# Nanobody edits against a Planctomycetia plasmid stabilization protein

A histidine sits beside a run of hydrophobic side chains on the largely helical face of the target, a plasmid stabilization protein from Planctomycetia. The binder is a 123-residue nanobody directed at this face. All structures and binding effects described here come from computation, not experiment.

Target sequence: MNGRISKRRAAERDLVDVFHYYLSKKTLKTARGFLTQAEATFERLAKMPSLGTRYHLPGRDDVEVRYMPISRFRMYIVFYRPATDGVEILRVIHGARDIESLAGLHPG

Starting nanobody: QVQLQESGGGLVQAGGSLRLTCALSERISSRYLVGWFRQPPGKEREFVASLRWGDGSTHYTDSVKGRFTISRDNAENTLYLQMNSLKTEDTAVYYCAAGEFDFSSLENLQDYWGQGTQVTVSS

This is the structural model for those sequences.
């Protein structure tokens, strides 16, 4: 285990929302599969925080935000920042959504 | 170990109402997600509604929005499903479910299920 995984409250809400989406549209098995793959993706990022693609926040070059698709659920994108001892998960967003309207990508 | 016991099922005419009750054998933490699933005849079990125990937030499958209301009573340690404007397609065995939704490790989710209560909606 090379690092910690912490999740902001917005990311936790995103995960619950996607879980319920799959409960409503698919099956409990698929909804649980999404959570399993999200955790596996977070573990990969915690081991290698530079693995995702740098996302440039307008006006905040002092903040490193990165993104990576969730394994097997690649329409969902993890937005995270490297931290001293792992990663901080900021959001989990459907890739077709307007990224500019996303709250919670800003540190703090 | 949480045990779940459903009651309140039965036979009702279309357009009618029923209230399902799920008694939980012990208090659960704020991290629990509780809810209702149903299994229509010859079909797989499907999601109906859920409630996050800690903040009371709710989610509903599209086919029941506006007709069903999930709620809780912390003092009685009880989950409810109020079903109004019932339709024949609501006929199913209804199951109460609970699971601890631990964000520190998503892989360790544990689900608890009741034995089910039959709801039959006649035309």
């Amino acid at each position: 285990m090379n690092g910690r995984i912490s999740k902001r409250r917005a990311a936790e809400r995103d995960l619950v929302d996607v879980f319920h989406y799959y409960l409503s549209k698919k099956t409990l098995k698929t909804a649980r599969g999404f959570l399993t793959q999200a955790e596996a993706t977070f573990e990969r990022l915690a081991k290698m925080p530079s693995l995702g693609t740098r996302y440039h926040l307008p006006g905040r070059d002092d903040v490193e935000v990165r993104y990576m698709p969730i394994s097997r659920f690649r329409m969902y994108i993890v937005f995270y920042r490297p931290a001293t001892d792992g990663v901080e998960i900021l959001r989990v967003i459907h890739g077709a959504r307007d990224i500019e309207s996303l709250a919670g990508l800003h540190p703090g | 170990q949480v045990q779940l016991q459903e009651s309140g099922g039965g036979l009702v005419q279309a357009g009618g109402s029923l209230r399902l009750t799920c008694a939980l054998s012990e208090r659960i933490s704020s991290r629990y997600l509780v809810g209702w699933f149903r299994q229509p005849p010859g079909k797989e079990r499907e999601f109906v509604a859920s409630l996050r125990w800690g903040d009371g937030s709710t989610h509903y499958t599209d086919s029941v929005k506006g007709r069903f209301t999930i709620s809780r009573d912390n003092a009685e340690n009880t989950l409810y499903l109020q079903m109004n404007s019932l339709k024949t397609e609501d006929t199913a065995v209804y199951y109460c479910a609970a699971g601890e939704f631990d964000f520190s490790s998503l892989e360790n989710l544990q689900d608890y299920w009741g034995q089910g209560t039959q709801v039959t909606v006649s035309s």

Residues are numbered sequentially along each chain, without an antibody numbering scheme. At the start, binder Ser50 hydrogen-bonds to that histidine, target His20, while binder Phe101 and Phe103 in CDR3 both rest on target Val16. Every edit is to the binder, and each design is compared with the baseline, the best design up to that point.

## p.Phe101Leu

The edit p.Phe101Leu is predicted to leave the complex about as stable as before. Phe101 lies against target Val16 and Leu35, whereas the smaller leucine only grazes Leu35. The thinner contact carries no evident cost here, and the baseline stands.

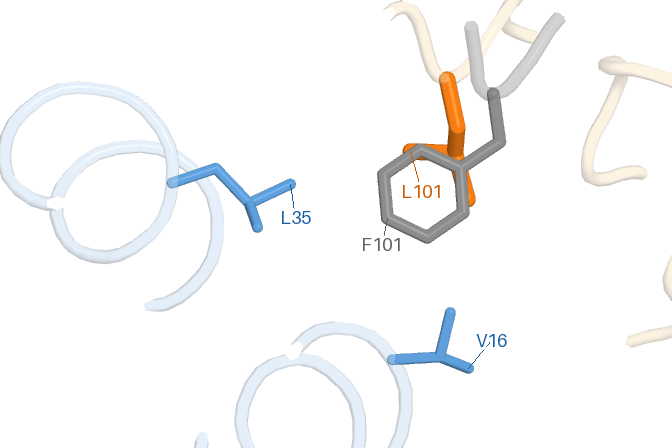
The p.Phe101Leu edit near target Val16 and Leu35, with the old side chain in gray, the new one in orange and target residues in blue. In every panel, a dashed line is a polar contact in that particular model; the text goes by what most predictions agree on, which may be fewer bonds.

## p.Ser50Lys

Of the baseline and the p.Ser50Lys variant, the better predicted binder is the baseline, by far. The variant cannot be placed reliably on the target. A long, charged lysine probably does not fit where the small CDR2 serine bonds to target His20.

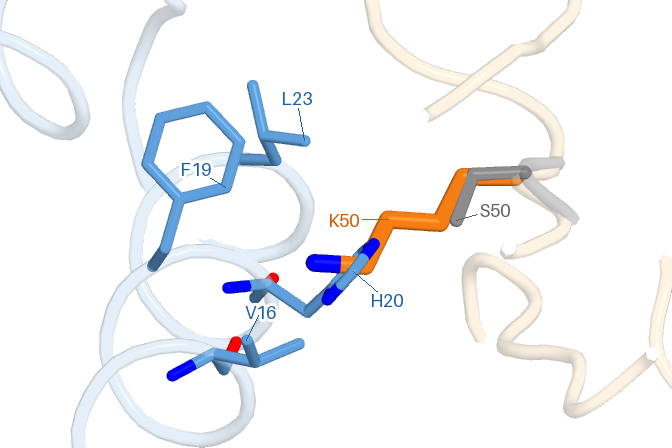
The p.Ser50Lys variant laid onto the earlier pose, with target Val16, Phe19, His20 and Leu23.

## p.Ser104His

The p.Ser104His variant's predicted affinity is roughly maintained. This CDR3 serine brushes target Glu39, and histidine brushes target Lys7 instead. Neither engages closely, which may explain the indifference. The edit is not kept.

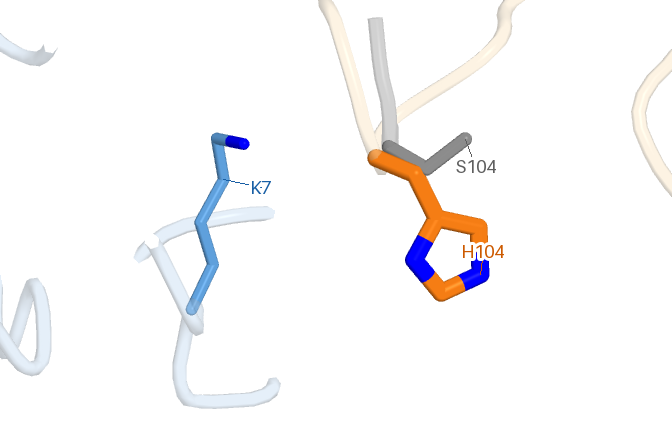
The p.Ser104His edit beside target Lys7.

## p.Asp111Ile

The verdict on p.Asp111Ile is improved predicted binding. In CDR3, the aspartate's salt bridge to target Arg32 gives way to an isoleucine contact with target Leu28. Covering a hydrophobic side chain may be worth more than an ion pair that competes with water. New CDR2 contacts could also contribute, including a salt bridge from binder Asp55 to target Arg13. This design becomes the baseline.

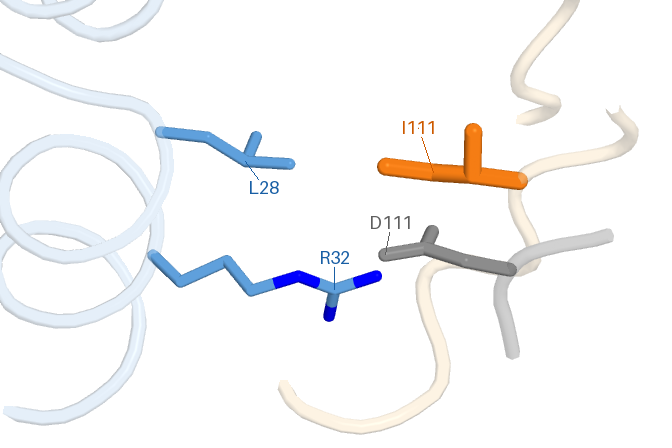
The p.Asp111Ile edit with target Leu28 and Arg32.

## p.Gly99Ile

The p.Gly99Ile variant's modelled affinity is higher than the baseline's. The CDR3 glycine makes no lasting target contact, while isoleucine reaches target Phe19, plausibly filling a gap beside the ring. Binder Leu33 also gains contact with target Val16. The edit joins Ile111 in the baseline.

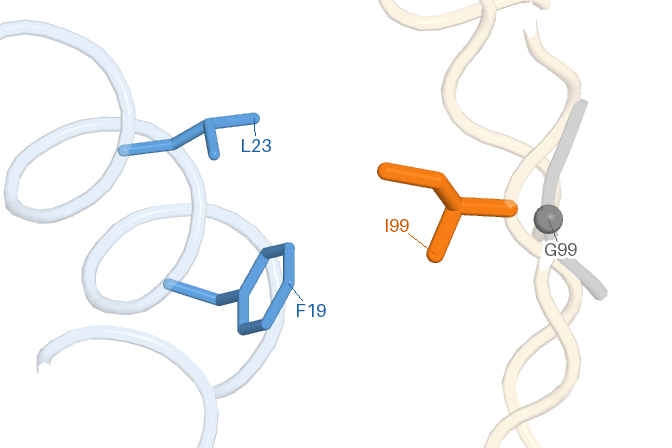
The p.Gly99Ile edit with target Phe19 and Leu23.

## p.Arg52Ser, p.Ile99Gly, p.Leu106Phe and p.Leu109Phe

Together, these edits are predicted to destabilize the complex severely. In CDR2, Ser52 gives up the arginine's salt bridge to target Asp17 and its contacts with target Arg13 and Val16. In CDR3, Gly99 abandons target Phe19, while both new phenylalanines preserve the leucines' contacts. Reverting position 99 probably hurts, given the preceding design, but its share of the loss is unknown.

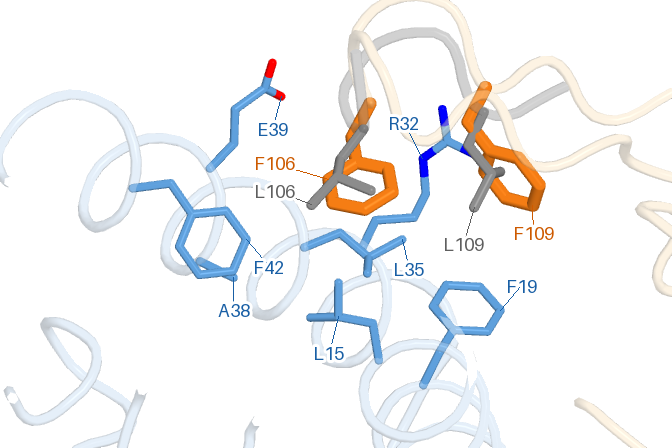
The p.Leu106Phe and p.Leu109Phe edits among target Leu15, Phe19, Arg32, Leu35, Glu39 and Phe42.

## p.Phe101Leu with Ile99 and Ile111 present

Between the baseline and this p.Phe101Leu variant, the predictions strongly favor the baseline. Phe101 now spans target Val16, Phe19 and Leu35, whereas leucine loses Phe19 and only skims the others. The same edit was neutral at the start, suggesting that the ring matters more in the remodelled interface.

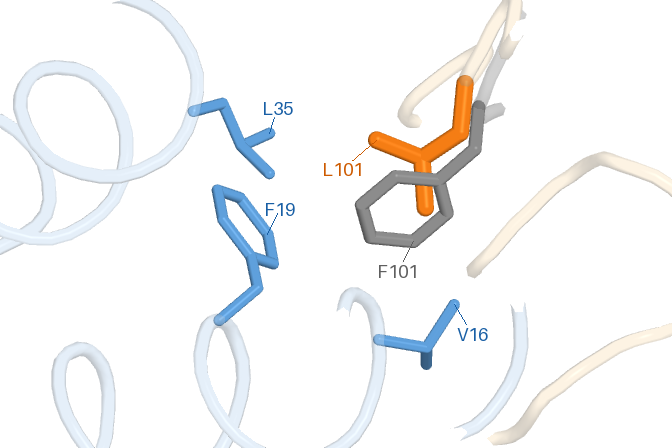
The p.Phe101Leu edit with target Val16, Phe19 and Leu35.

## p.Phe101Ile

The p.Phe101Ile variant's predicted affinity decreases. Isoleucine retains target Phe19 and Leu35 but misses Val16. In this baseline, a smaller aliphatic side chain apparently cannot cover the patch as the ring does, so Phe101 stays.

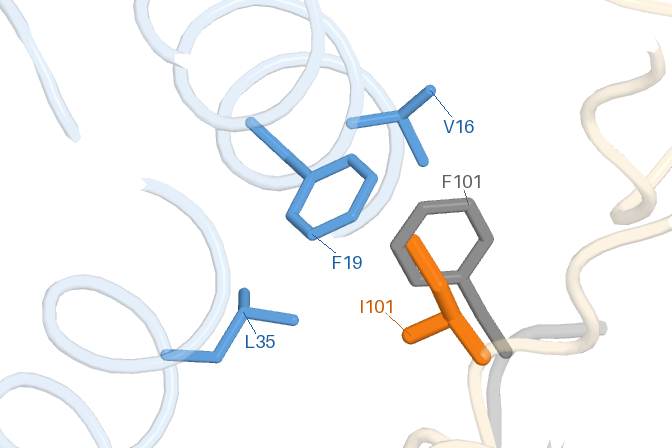
The p.Phe101Ile edit with target Val16, Phe19 and Leu35.

## p.His59Glu, p.Ile99Glu, p.Phe101Ile and p.Ser105Asp

The verdict on this combination is sharply reduced predicted binding. No reliable binding pose emerges. In the baseline, binder His59 in CDR2 touches target His20 and hydrogen-bonds to target Ser24. The new carboxylates at 99 and 105 would face target Phe19 and Glu39, both chemically poor partners. These mismatches may compound the loss already seen with Ile101.

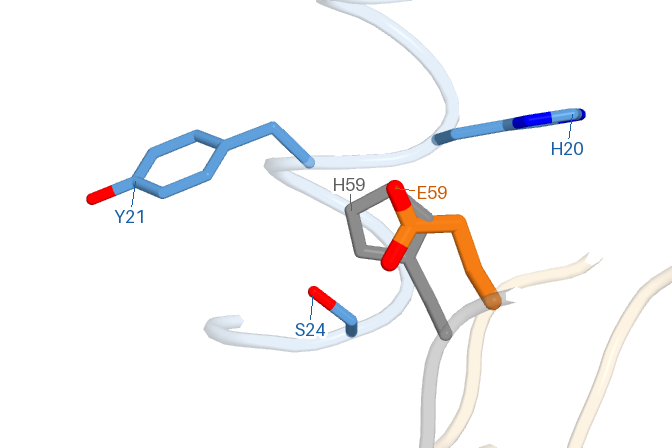
The p.His59Glu edit near target His20, Tyr21 and Ser24.

## p.Ser105Thr

The p.Ser105Thr variant's computed affinity appears about the same as the baseline's. Either small hydroxyl side chain at this CDR3 position makes only glancing contact with target Glu39. The baseline is unchanged.

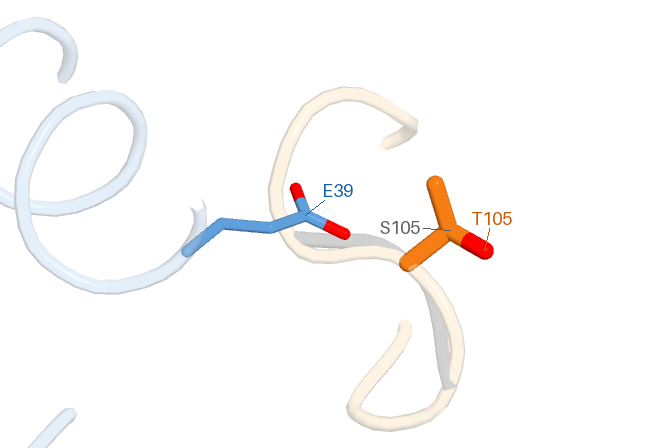
The p.Ser105Thr edit beside target Glu39.

## p.Thr58Ser, p.His59Pro, p.Ile99Phe and p.Phe101Ser

This set is predicted to destabilize the complex greatly. In CDR2, Ser58 loses a marginal contact with target His20, and Pro59 keeps His20 but loses the hydrogen bond to target Ser24. Phe99 still meets target Phe19, but Ser101 leaves the hydrophobic patch altogether. Losing the ring at 101 is a likely contributor, though it is not isolated here.

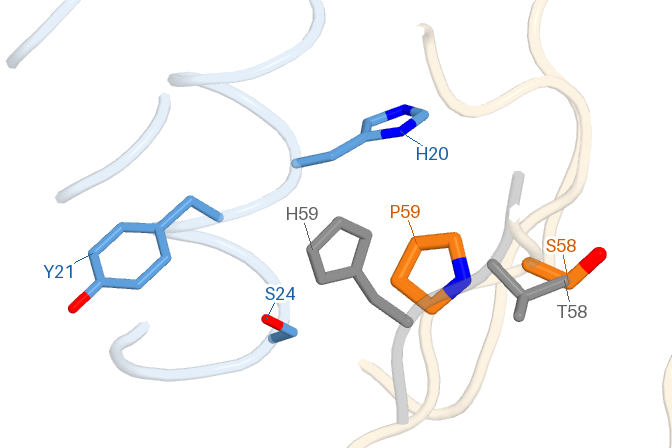
The p.His59Pro and p.Thr58Ser edits near target His20, Tyr21 and Ser24.

## p.Thr58Ser, p.Ser105His, p.Leu109Trp and p.Ile111Trp

Of the baseline and this variant, the baseline is expected to bind far better. Ser58 again loses target His20, and His105 remains at the fringe of target Glu39. Trp109 trades target Phe19 for Leu35, while Trp111 extends beyond target Leu28 to Phe19 and Arg32. The bulky indoles may crowd the interface despite this wider reach, but the contacts do not settle the cause.

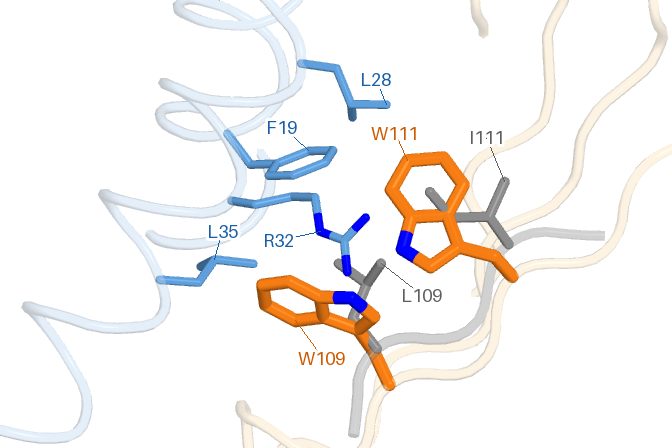
The p.Ile111Trp and p.Leu109Trp edits with target Phe19, Leu28, Arg32 and Leu35.

## p.Leu33Ile, p.Arg52His, p.Ser105Asn and p.Glu107Arg

This variant's predicted affinity increases. In CDR3, Glu107 bonds through the backbone to target Glu39 but brings like charges together. Arg107 instead lies along target Thr36 and Glu39 and forms a salt bridge with target Glu43.

His52 removes a positive charge from beside target Arg13, at the price of the salt bridge to target Asp17. Ile33 in CDR1 keeps target Val16 and His20 but loses Phe19, and Asn105 stays peripheral. Better charge matching is a plausible explanation, although no single edit can be credited. All four enter the baseline.

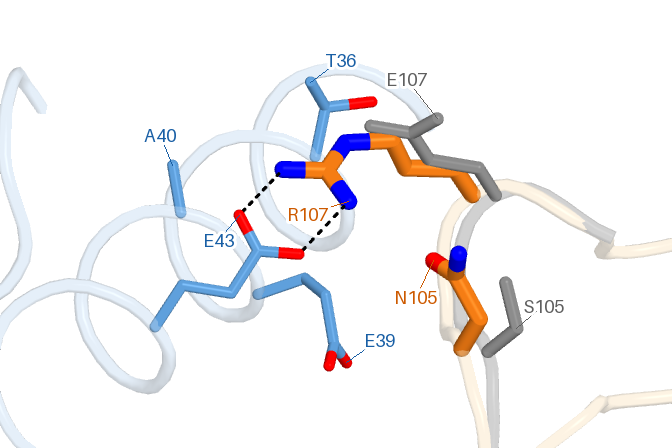
The p.Glu107Arg and p.Ser105Asn edits with target Thr36, Glu39, Ala40 and Glu43.

## p.Arg107Gln

The verdict on p.Arg107Gln is reduced predicted binding. Glutamine keeps target Thr36 but loses the Glu39 contact and the Glu43 salt bridge. This single edit suggests that arginine's charge and reach suit the acidic patch, and Arg107 is retained.

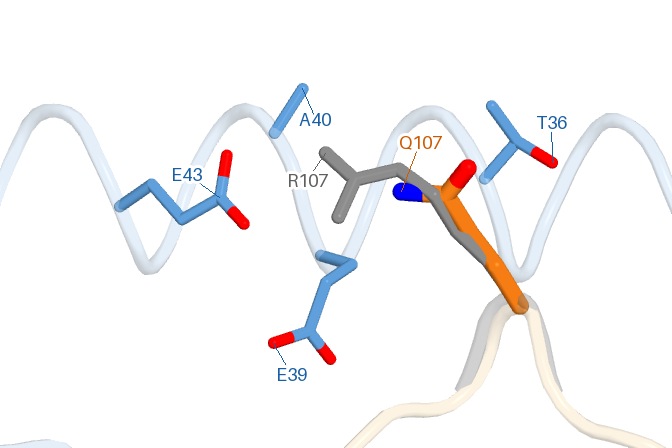
The p.Arg107Gln edit with target Thr36, Glu39, Ala40 and Glu43.

## p.Ile28Ala, p.His52Arg, p.Glu100Arg and p.Arg107Ala

This variant's modelled affinity is lower than the baseline's. Binder positions 28 and 100 make no persistent target contact before or after. Arg52 recovers target Asp17, but Ala107 leaves the acidic patch. Salt bridges from binder Arg31 to target Glu12 and from binder Asp55 to target Arg13 also disappear. The decline fits a need for Arg107, though other edits may contribute.

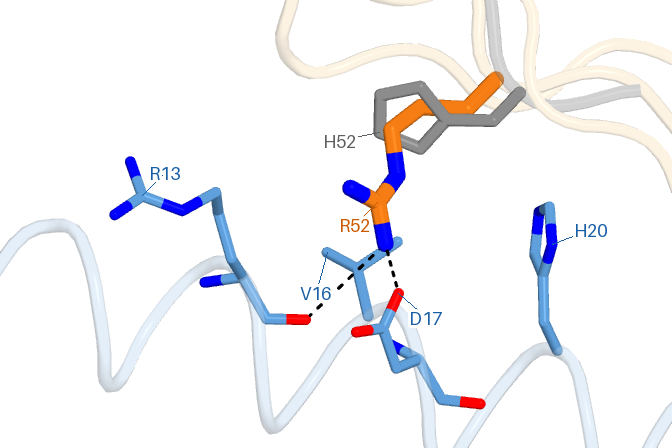
The p.His52Arg edit with target Arg13, Val16, Asp17 and His20.

## p.Asn105Thr

The edit p.Asn105Thr is predicted to destabilize the complex substantially. Both side chains merely brush target Glu39, and threonine was tolerated in an earlier baseline, so local contacts do not explain the drop. Elsewhere, binder Arg31 loses its salt bridge to target Glu12, and the hydrogen bond from binder His59 moves from target Ser24 to His20, hinting at an indirect effect. Asn105 stays.

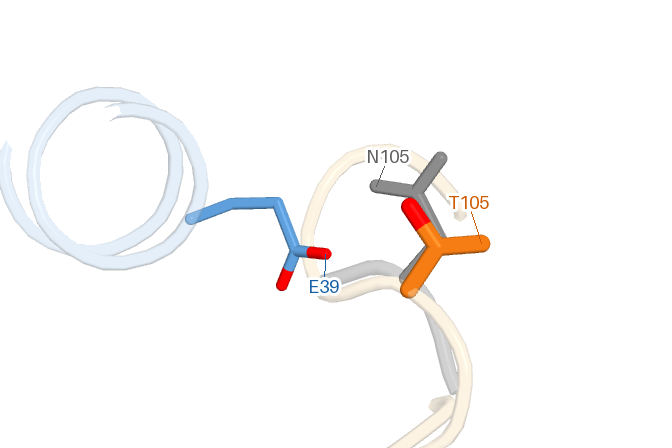
The p.Asn105Thr edit beside target Glu39.

## The resulting nanobody and what the target favors

The best design overall carries p.Leu33Ile, p.Arg52His, p.Gly99Ile, p.Ser105Asn, p.Glu107Arg and p.Asp111Ile. It is predicted to bind far better than the starting nanobody, through a confidently modelled interface.

Final nanobody: QVQLQESGGGLVQAGGSLRLTCALSERISSRYIVGWFRQPPGKEREFVASLHWGDGSTHYTDSVKGRFTISRDNAENTLYLQMNSLKTEDTAVYYCAAIEFDFSNLRNLQIYWGQGTQVTVSS

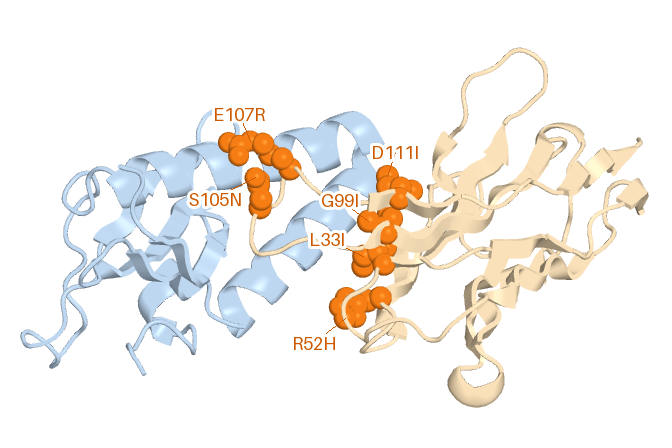
The whole final complex, with the target in pale blue, the binder in pale orange and side chains that differ from the start as orange spheres.

The predictions favor hydrophobic coverage of target Val16, Phe19, Leu28 and Leu35, largely by CDR3. Isoleucine suits binder positions 99 and 111, and with both present, position 101 does best as phenylalanine. Binder Phe103, Leu106 and Leu109 extend this surface, although their individual value is not established.

Around that core, the predictions favor matched polar partners: a small serine at binder position 50 for target His20, and arginine at 107 for target Glu39 and Glu43. The best design also pairs binder His59 with target Ser24, binder Arg31 with target Glu12, and binder Asp55 with target Arg13. Asparagine is preferred to threonine at 105 in this setting, for unclear reasons.

The changes to avoid, according to the predictions, are lysine at 50, a smaller side chain at 101 in the improved interface, and loss of the positive charge at 107. Added acids facing target Phe19 or Glu39 and paired tryptophans at 109 and 111 are also suspect, though they fare poorly only as parts of larger combinations.